# Side-chain replacements in a minibinder for a YugN-like protein

The target was a YugN-like family protein from Paenibacillus.

Target sequence: MIIENTGLNGMTSELAHLDESAERLGFVRWQWEYYRATYDLKLEDRAGKAEYFLRVNTRAVEGKLESPYAVLAIESIYIGRATFPHGMEYESPVPQPILNTATQRLQDLKKLLS

Starting minibinder: RKAEVLNIIRELYAQSESYSDHLRALYRLLQQEKDEDGREVIKQFLRNYHKLYPKTVDEVKKEFQ

A model of the two together, with the target as the first chain:
């Protein structure tokens, strides 16, 4: 599921600031590709015994991910049910409590980056 | 070397059937990797897995004592 209209898409931040802000909110940064990073927040649905990931996709628009001064741009935001080995699947509906939590964390992130 | 290790990590992930399988593959890769930049890439994945799945990492880590 794509999450749109957050005000985050297109925002830029230095890597060090984005890392600090995202980590404060519980996100974990993954780098699966050289010029891209994802900031993933695990959200648990205790009732359904399911895990969901809120994923903020970024790309380096200046510098390299080894530098705290690199500039990353937020390109897209996804939420989906965690599956292995494919990471996330987007066909299962996301429970409203999970969506509410994700929305709040995205607004908190926006405030920290603003 | 970082880009090469990232490719290897993704390939190992595609071959894995569970997070435990990928974790084991990462620990084995770390034992073999001599380049400091390559080792740091692997360690970051291990730290991330530890944050998300601490019990699983603790169990797998015992296999590599």
């Amino acid at each position: 599921m794509i999450i749109e209209n957050t005000g985050l898409n297109g925002m830029t931040s230095e890597l060090a600031h984005l890392d600090e802000s995202a980590e404060r909110l519980g996100f974990v940064r993954w780098q699966w590709e050289y010029y891209r990073a994802t900031y993933d927040l695990k959200l648990e649905d205790r009732a359904g015994k399911a895990e969901y990931f809120l994923r903020v996709n970024t790309r380096a628009v200046e510098g390299k991910l080894e530098s705290p001064y690199a500039v990353l741009a937020i390109e897209s935001i996804y939420i989906g049910r965690a599956t292995f080995p494919h990471g996330m699947e987007y066909e299962s509906p996301v429970p409203q409590p999970i969506l509410n939590t994700a929305t709040q964390r995205l607004q908190d992130l926006k405030k920290l980056l603003s | 070397r970082k880009a090469e290790v990232l490719n290897i990590i993704r390939e190992l992930y595609a071959q894995s059937e569970s997070y435990s399988d990928h974790l084991r593959a990462l620990y084995r890769l770390l034992q073999q990797e001599k380049d400091e930049d390559g080792r740091e890439v692997i360690k970051q994945f291990l730290r991330n897995y530890h944050k998300l799945y601490p019990k699983t990492v603790d169990e797998v880590k015992k296999e590599f004592q």

Every structure, and every verdict on whether binding rose, fell or held steady, was computed rather than measured.

## p.Ala3Ser + p.Lys51Glu + p.Leu52Ser

Let's begin with the binder's Ala3, which grazed target Tyr34. In helix 3, Lys51 rested on target Val28, while Leu52 lay against target Val28, Trp30 and Phe53 and hydrogen-bonded through its backbone to Lys42.

For this binder, the replacements were predicted to hinder binding severely. No reliable pose emerged, though serine may have been too small to cover those aromatic rings.

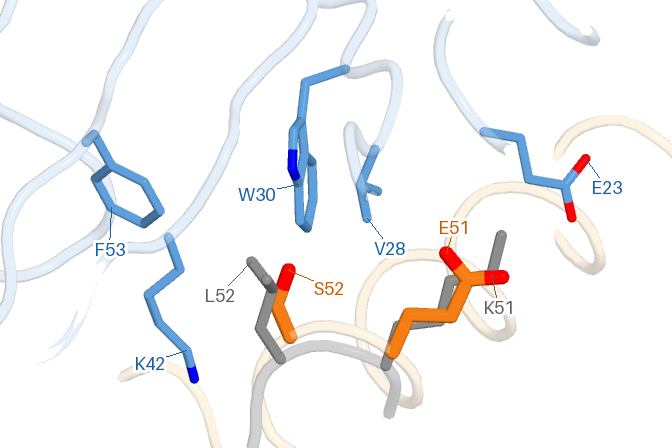
Binder replacements p.Leu52Ser + p.Lys51Glu near target Val28, Trp30 and Phe53, with old side chains gray, new ones orange and target residues blue. Dashes in these pictures mark polar contacts in a single prediction; the text goes by what most predictions agree on, which may be fewer bonds.

## p.Lys2Arg + p.Leu6Gln + p.Leu52Met

This mutant paired a Leu52 replacement with changes in helix 1. There, Lys2 touched target Tyr34, hydrogen-bonded to Gln31 and formed a salt bridge with Glu66. Binder Leu6 nestled against target Gln31, Glu33 and Tyr34.

For binding, the combination was computed to be highly detrimental. The complex could not be modelled convincingly, so contacts offered no explanation.

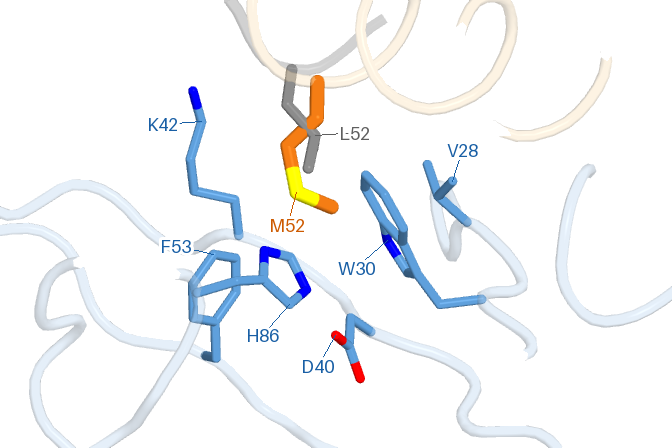
Binder replacement p.Leu52Met beside target Trp30, Lys42 and Phe53.

## p.Leu6Ile + p.Tyr19Leu + p.Phe45Gln

Alongside Leu6, we changed helix 2's Tyr19, which leaned on target Phe84, and helix 3's Phe45, which covered target Trp30, Gln31 and Trp32.

Once these replacements were made, the predicted interaction was badly undermined. Leu19 still reached target Phe84, but Ile6 touched only target Gln31 and Trp32, and Gln45 only Trp30. Binder Lys2 lost its salt bridge, suggesting that the loosening had spread.

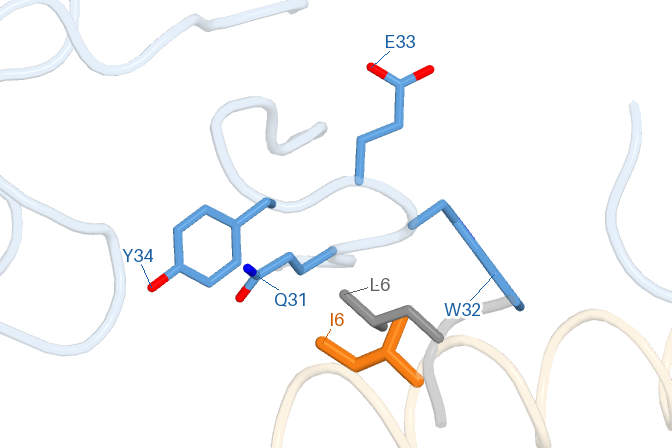
Binder replacement p.Leu6Ile beside target Gln31, Trp32, Glu33 and Tyr34.

## p.Tyr13Arg + p.Tyr19Phe + p.Tyr49Phe

Now consider the binder's tyrosines. Besides Tyr19, we replaced Tyr49, which sat on target Trp30, and Tyr13, which touched target Trp32, Phe84 and Pro85 and hydrogen-bonded to the backbone of Pro85 and Gly87.

Carrying these replacements, the mutant was predicted to bind far more weakly than the working design. Both phenylalanines kept their partners, and Phe49 added target His86. Arg13, however, retained only target Trp32 and Pro85, and helix 1's contacts near Tyr34 thinned, which may have contributed.

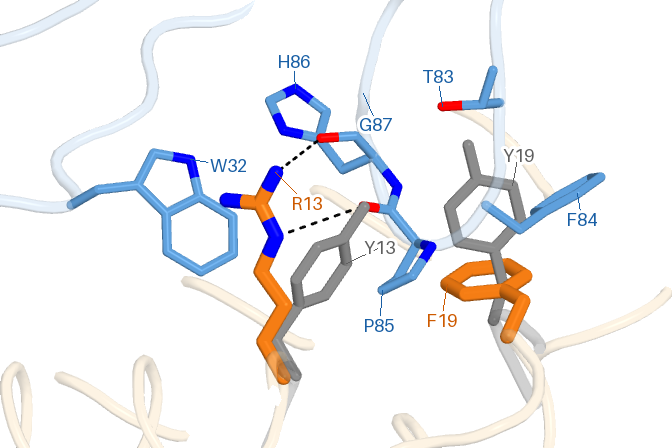
Binder replacements p.Tyr13Arg + p.Tyr19Phe near target Trp32, Phe84 and Pro85.

## p.Tyr19Phe + p.Tyr49Val

Here we changed just the tyrosines lying on target Phe84 and Trp30.

Introducing this pair sharply lowered predicted affinity, leaving no trustworthy pose. Losing either hydroxyl, or the ring at binder position 49, might have been responsible.

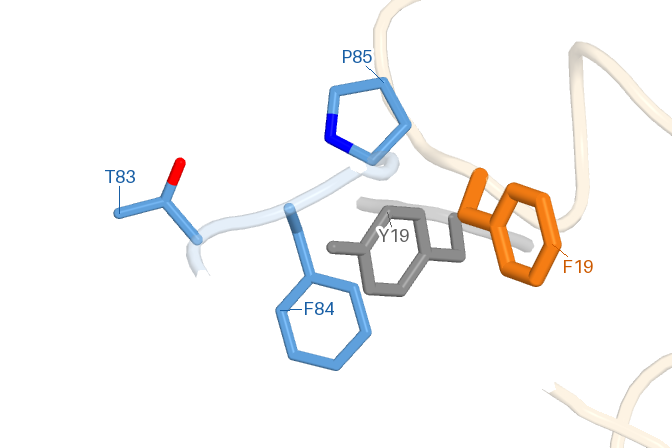
Binder replacement p.Tyr19Phe beside target Thr83, Phe84 and Pro85.

## p.Lys51Ile + p.Tyr53His

Binder Lys51 lay against target Val28, and Tyr53, in the loop after helix 3, hydrogen-bonded to target Glu51.

For this binder, the pair hindered predicted binding. Ile51 hardly reached target Val28, and His53 settled on target Phe53 without the hydrogen bond. Despite gains elsewhere, the shorter side chains seemed a poorer fit.

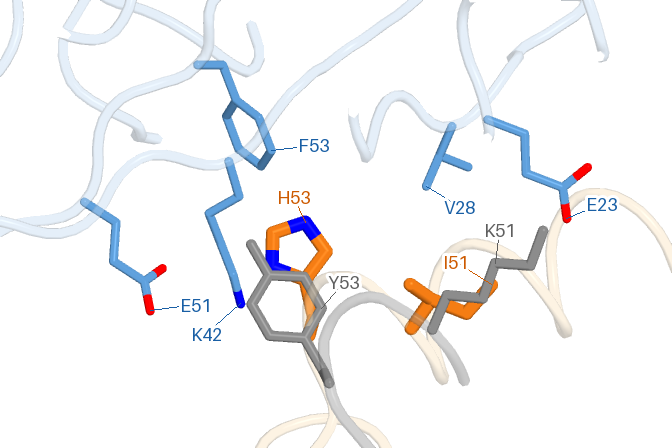
Binder replacements p.Tyr53His + p.Lys51Ile near target Val28, Glu51 and Phe53.

## p.Ala3Leu + p.Ser18Thr + p.Leu52Val

Binder Ala3 and the loop residue Ser18 only brushed target Tyr34 and Phe84, respectively, whereas Leu52 bridged target Val28, Trp30 and Phe53.

For predicted binding, this set was roughly neutral, and it was not kept. Leu3 made firmer contact with target Tyr34, while Thr18 stayed marginal. Val52 kept the backbone bond and target Phe53, trading Val28 and Trp30 for Lys42. Gains and losses perhaps cancelled.

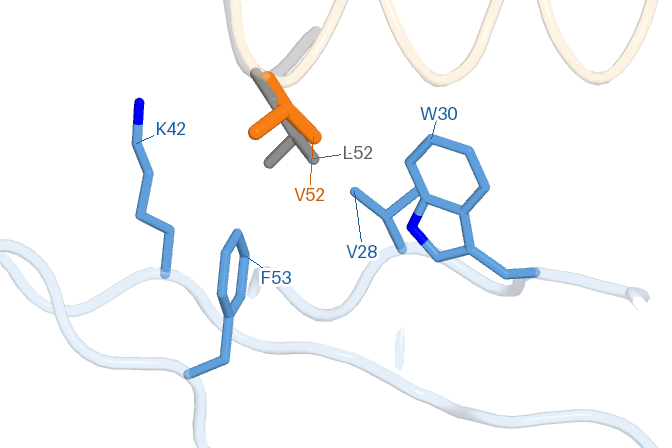
Binder replacement p.Leu52Val among target Val28, Trp30, Lys42 and Phe53.

## p.Glu17Tyr + p.Tyr19Val + p.Phe45Glu

Binder Glu17 skimmed target Phe84, Tyr19 rested on it, and Phe45 spanned target Trp30 to Trp32.

Once these replacements were made, the computed interaction was greatly weakened, with no dependable pose. One plausible cost was burying a carboxylate against the target's tryptophans.

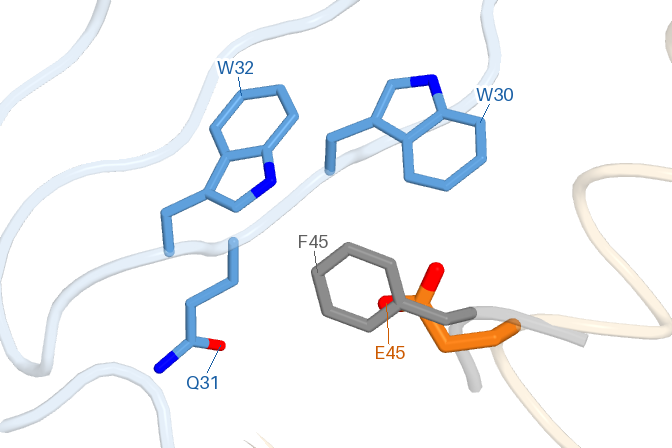
Binder replacement p.Phe45Glu beside target Trp30, Gln31 and Trp32.

## p.Leu6Met + p.Asn48Leu

Leu6, by target Tyr34, was replaced together with helix 3's Asn48, which touched target Val28 and Trp30 and hydrogen-bonded to the Arg29 backbone.

Carrying both, the mutant was expected to be a much weaker binder, and its placement was uncertain. A leucine side chain could not have supplied asparagine's hydrogen bond, although methionine may also have mattered.

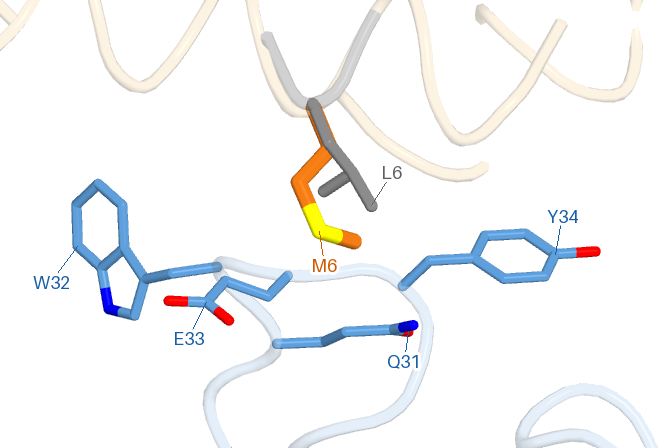
Binder replacement p.Leu6Met, laid onto the earlier design's pose, near target Gln31, Glu33 and Tyr34.

## p.Ser18Tyr + p.Tyr19Thr

Here the tyrosine effectively moved back one position, from Tyr19, lying on target Phe84, to Ser18, which scarcely met it.

Introducing the pair lowered predicted affinity. The binder shifted, and Tyr18 hydrogen-bonded to target Trp30, Asp40 and, backbone to backbone, Gly87, while touching Phe53 and Met88. But Thr19 merely skirted the target's Phe84 loop, and binder Tyr13 let go of target Phe84 and Pro85. The new grip apparently did not repay the old one's loss.

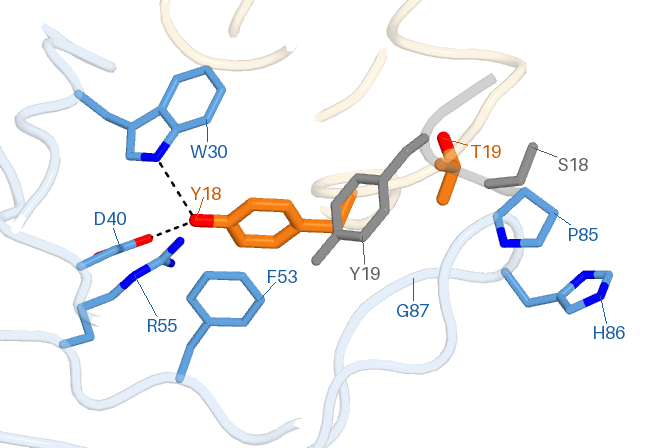
Binder replacements p.Ser18Tyr + p.Tyr19Thr, with the old binder laid onto the new pose, near target Trp30, Asp40 and Gly87.

## p.Ile9Met + p.Tyr19Phe + p.Tyr53Trp

Binder Ile9 lightly touched target Trp32, Tyr19 met target Phe84, and Tyr53 bonded to target Glu51.

For this binder, the set was predicted to hinder binding greatly. Without a credible pose the cause stayed open, though both tyrosine hydroxyls were gone.

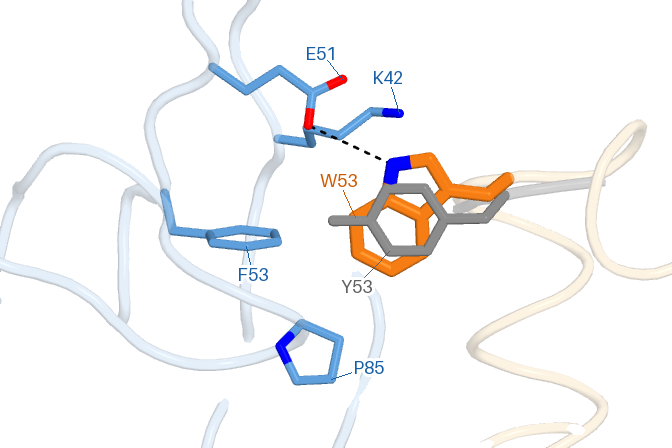
Binder replacement p.Tyr53Trp near target Lys42, Glu51 and Phe53.

## p.Leu6Ile + p.Tyr19Phe

These were conservative replacements at the contacts with target Gln31, Glu33 and Tyr34 and with Phe84.

For predicted binding, they were strongly detrimental, and no pose was convincing. Moving a branch and removing a hydroxyl together sufficed, suggesting that at least one site needed a precise fit.

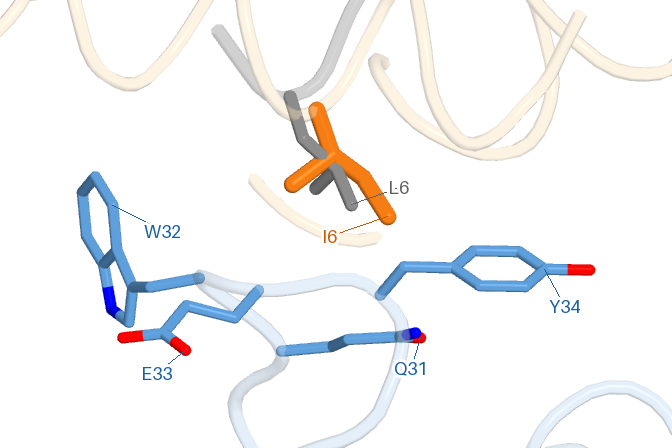
Binder replacement p.Leu6Ile near target Gln31, Glu33 and Tyr34.

## p.Lys2Arg + p.Tyr13Ala + p.Ser18Asp

Recall that binder Lys2 bonded to target Gln31 and Glu66, Tyr13 bonded to the backbone of target Pro85 and Gly87, and Ser18 grazed target Phe84.

Once these replacements were made, the predicted interaction was strengthened, and this mutant became the working design. Arg2 touched target Tyr34 and Glu66 without lysine's polar bonds, Ala13 touched Trp32 and Pro85, and Asp18 stayed peripheral. Binder His22 gained target Phe84, and binder Leu52 gained Lys42. Removing the bulky ring perhaps let the binder settle better, but no replacement was tested alone.

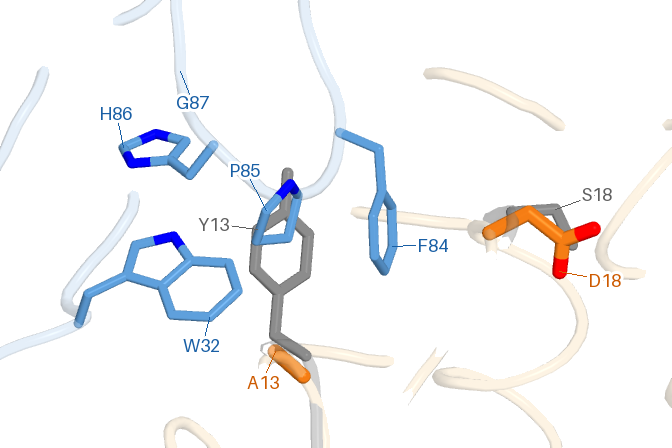
Binder replacements p.Tyr13Ala + p.Ser18Asp near target Trp32, Phe84 and Pro85.

## p.Ala13Gln + p.Tyr19Leu + p.Phe45Gln

In the new working design, Ala13 met target Trp32 and Pro85, Tyr19 met Phe84 and Pro85, and Phe45 still covered Trp30 to Trp32.

Carrying these replacements, the mutant was predicted to bind much more weakly. Gln13 lost target Trp32, Leu19 lost Pro85, and Gln45 lost Gln31. Binder Arg2 and Ala3 also left target Tyr34, so helix 1 may have been unseated.

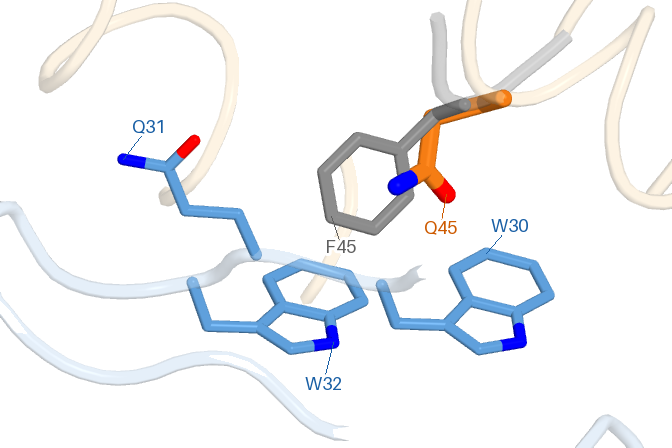
Binder replacement p.Phe45Gln beside target Trp30, Gln31 and Trp32.

## p.Phe45His + p.Leu52Glu

Both sites lay on helix 3 and touched target Trp30, with Phe45 also meeting target Gln31 and Trp32, and Leu52 meeting Lys42 and Phe53.

Introducing the pair raised predicted affinity, and it joined the working design. His45 stayed against both target tryptophans and hydrogen-bonded to the Gln31 backbone. Glu52 hydrogen-bonded to target Trp30 and His86, keeping the Phe53 contact and its backbone bond to Lys42. Binder Tyr49 also gained a bond to the target's Pro85 backbone. Adding well-placed polar groups while preserving aromatic contact probably explained the joint gain.

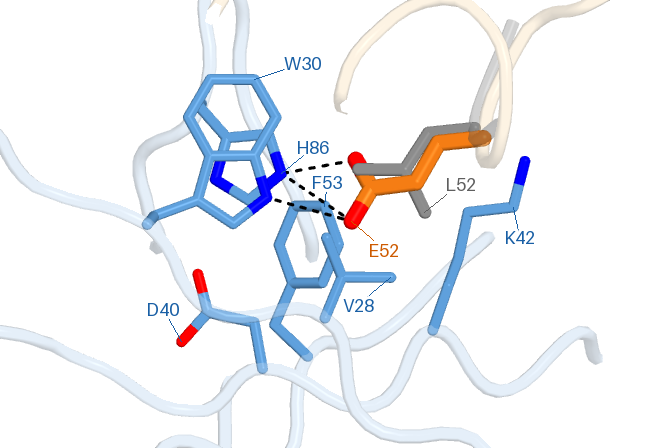
Binder replacement p.Leu52Glu among target Trp30, Lys42, Phe53 and His86.

## p.Leu6Ile + p.Tyr19Phe

We returned to this pair with Leu6 now spanning target Gln31 through Tyr34, and Tyr19 on target Phe84 and Pro85.

For this binder too, it severely hindered predicted binding. Ile6 lost target Glu33 and Tyr34, Phe19 lost Pro85, and binder Tyr49 lost its hydrogen bond. Isoleucine, branching close to the backbone, seemingly lacked leucine's reach.

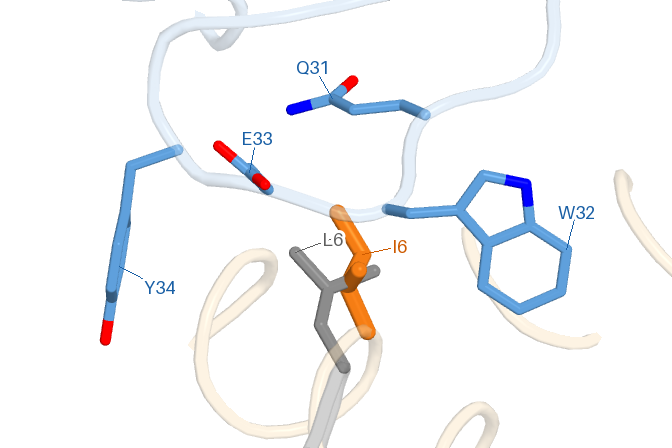
Binder replacement p.Leu6Ile alongside target Gln31 through Tyr34.

## p.Asn48Trp + p.Tyr49Met

Both binder residues touched target Trp30. Asn48 also met target Val28 and bonded to the Arg29 backbone, while Tyr49 bonded to the Pro85 backbone.

For binding, the pair was computed to be very detrimental. Trp48 kept the bond and spread across target Val28 to Gln31, and binder Glu52 gained a salt bridge with target Lys42. Yet Met49 and His45 lacked the earlier hydrogen bonds to the target backbone, which may have outweighed the added contact.

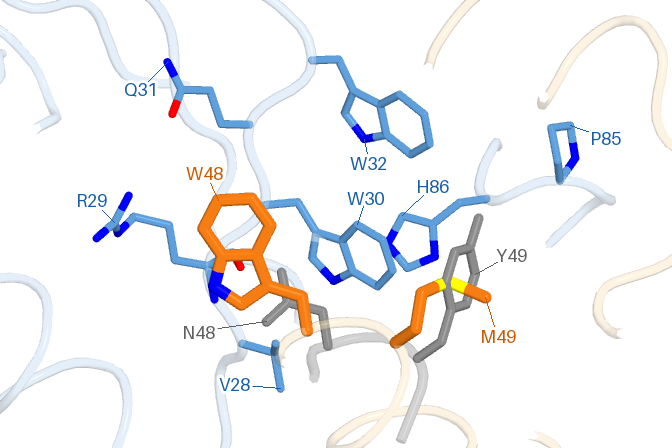
Binder replacements p.Asn48Trp + p.Tyr49Met near target Val28, Trp30 and Pro85.

## p.Tyr49Phe + p.Lys51Glu + p.Tyr53Arg

Binder Tyr49 bonded to the target's Pro85 backbone, Lys51 lay on target Val28, and Tyr53 bonded to target Glu51.

Once these replacements were made, the predicted interaction was deeply undermined, and no reliable pose remained. The missing hydroxyls and the charge reversal were all plausible causes.

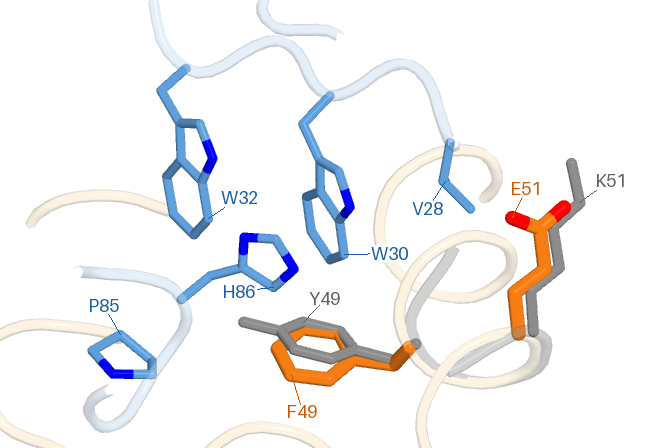
Binder replacements p.Tyr49Phe + p.Lys51Glu, laid onto the earlier design's pose, near target Val28, Trp30 and Pro85.

## The final design and what the target wanted

The best design carried p.Lys2Arg + p.Tyr13Ala + p.Ser18Asp + p.Phe45His + p.Leu52Glu. It had a confidently modelled interface and was predicted to bind far better than the start.

Final minibinder: RRAEVLNIIRELAAQSEDYSDHLRALYRLLQQEKDEDGREVIKQHLRNYHKEYPKTVDEVKKEFQ

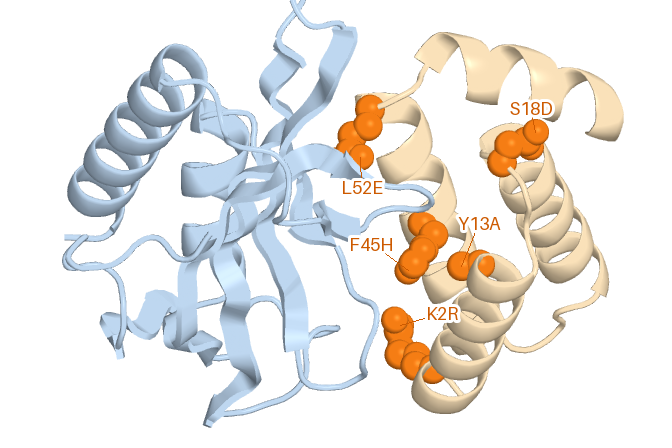
The whole final complex, with the target pale blue, the binder pale orange and side chains differing from the start as orange spheres.

So what did the predictions favor? Because replacements always came in groups, each preference remained an inference.

On helix 1, they favored Leu6 against target Gln31 through Tyr34, and a small alanine at position 13 beside target Pro85. Binder Arg10, never varied, hydrogen-bonded to the target's Trp32 backbone. On helix 2, they favored Tyr19 against target Phe84 and Pro85.

Along helix 3, they favored side chains combining close contact with hydrogen bonding around target Trp30: a polar ring at His45, a compact amide at Asn48, a hydroxyl-bearing ring at Tyr49, and a carboxylate at Glu52 reaching target Trp30 and His86. Binder Lys51 on target Val28 and binder Tyr53 bonded to target Glu51 completed that patch.

The predictions argued against ringless side chains at binder position 45, long ones at 13, and extra bulk added merely for contact. Above all, they discouraged replacing binder Leu6, Tyr19 or Tyr49: every mutant that did so, however conservatively, was predicted to bind more weakly.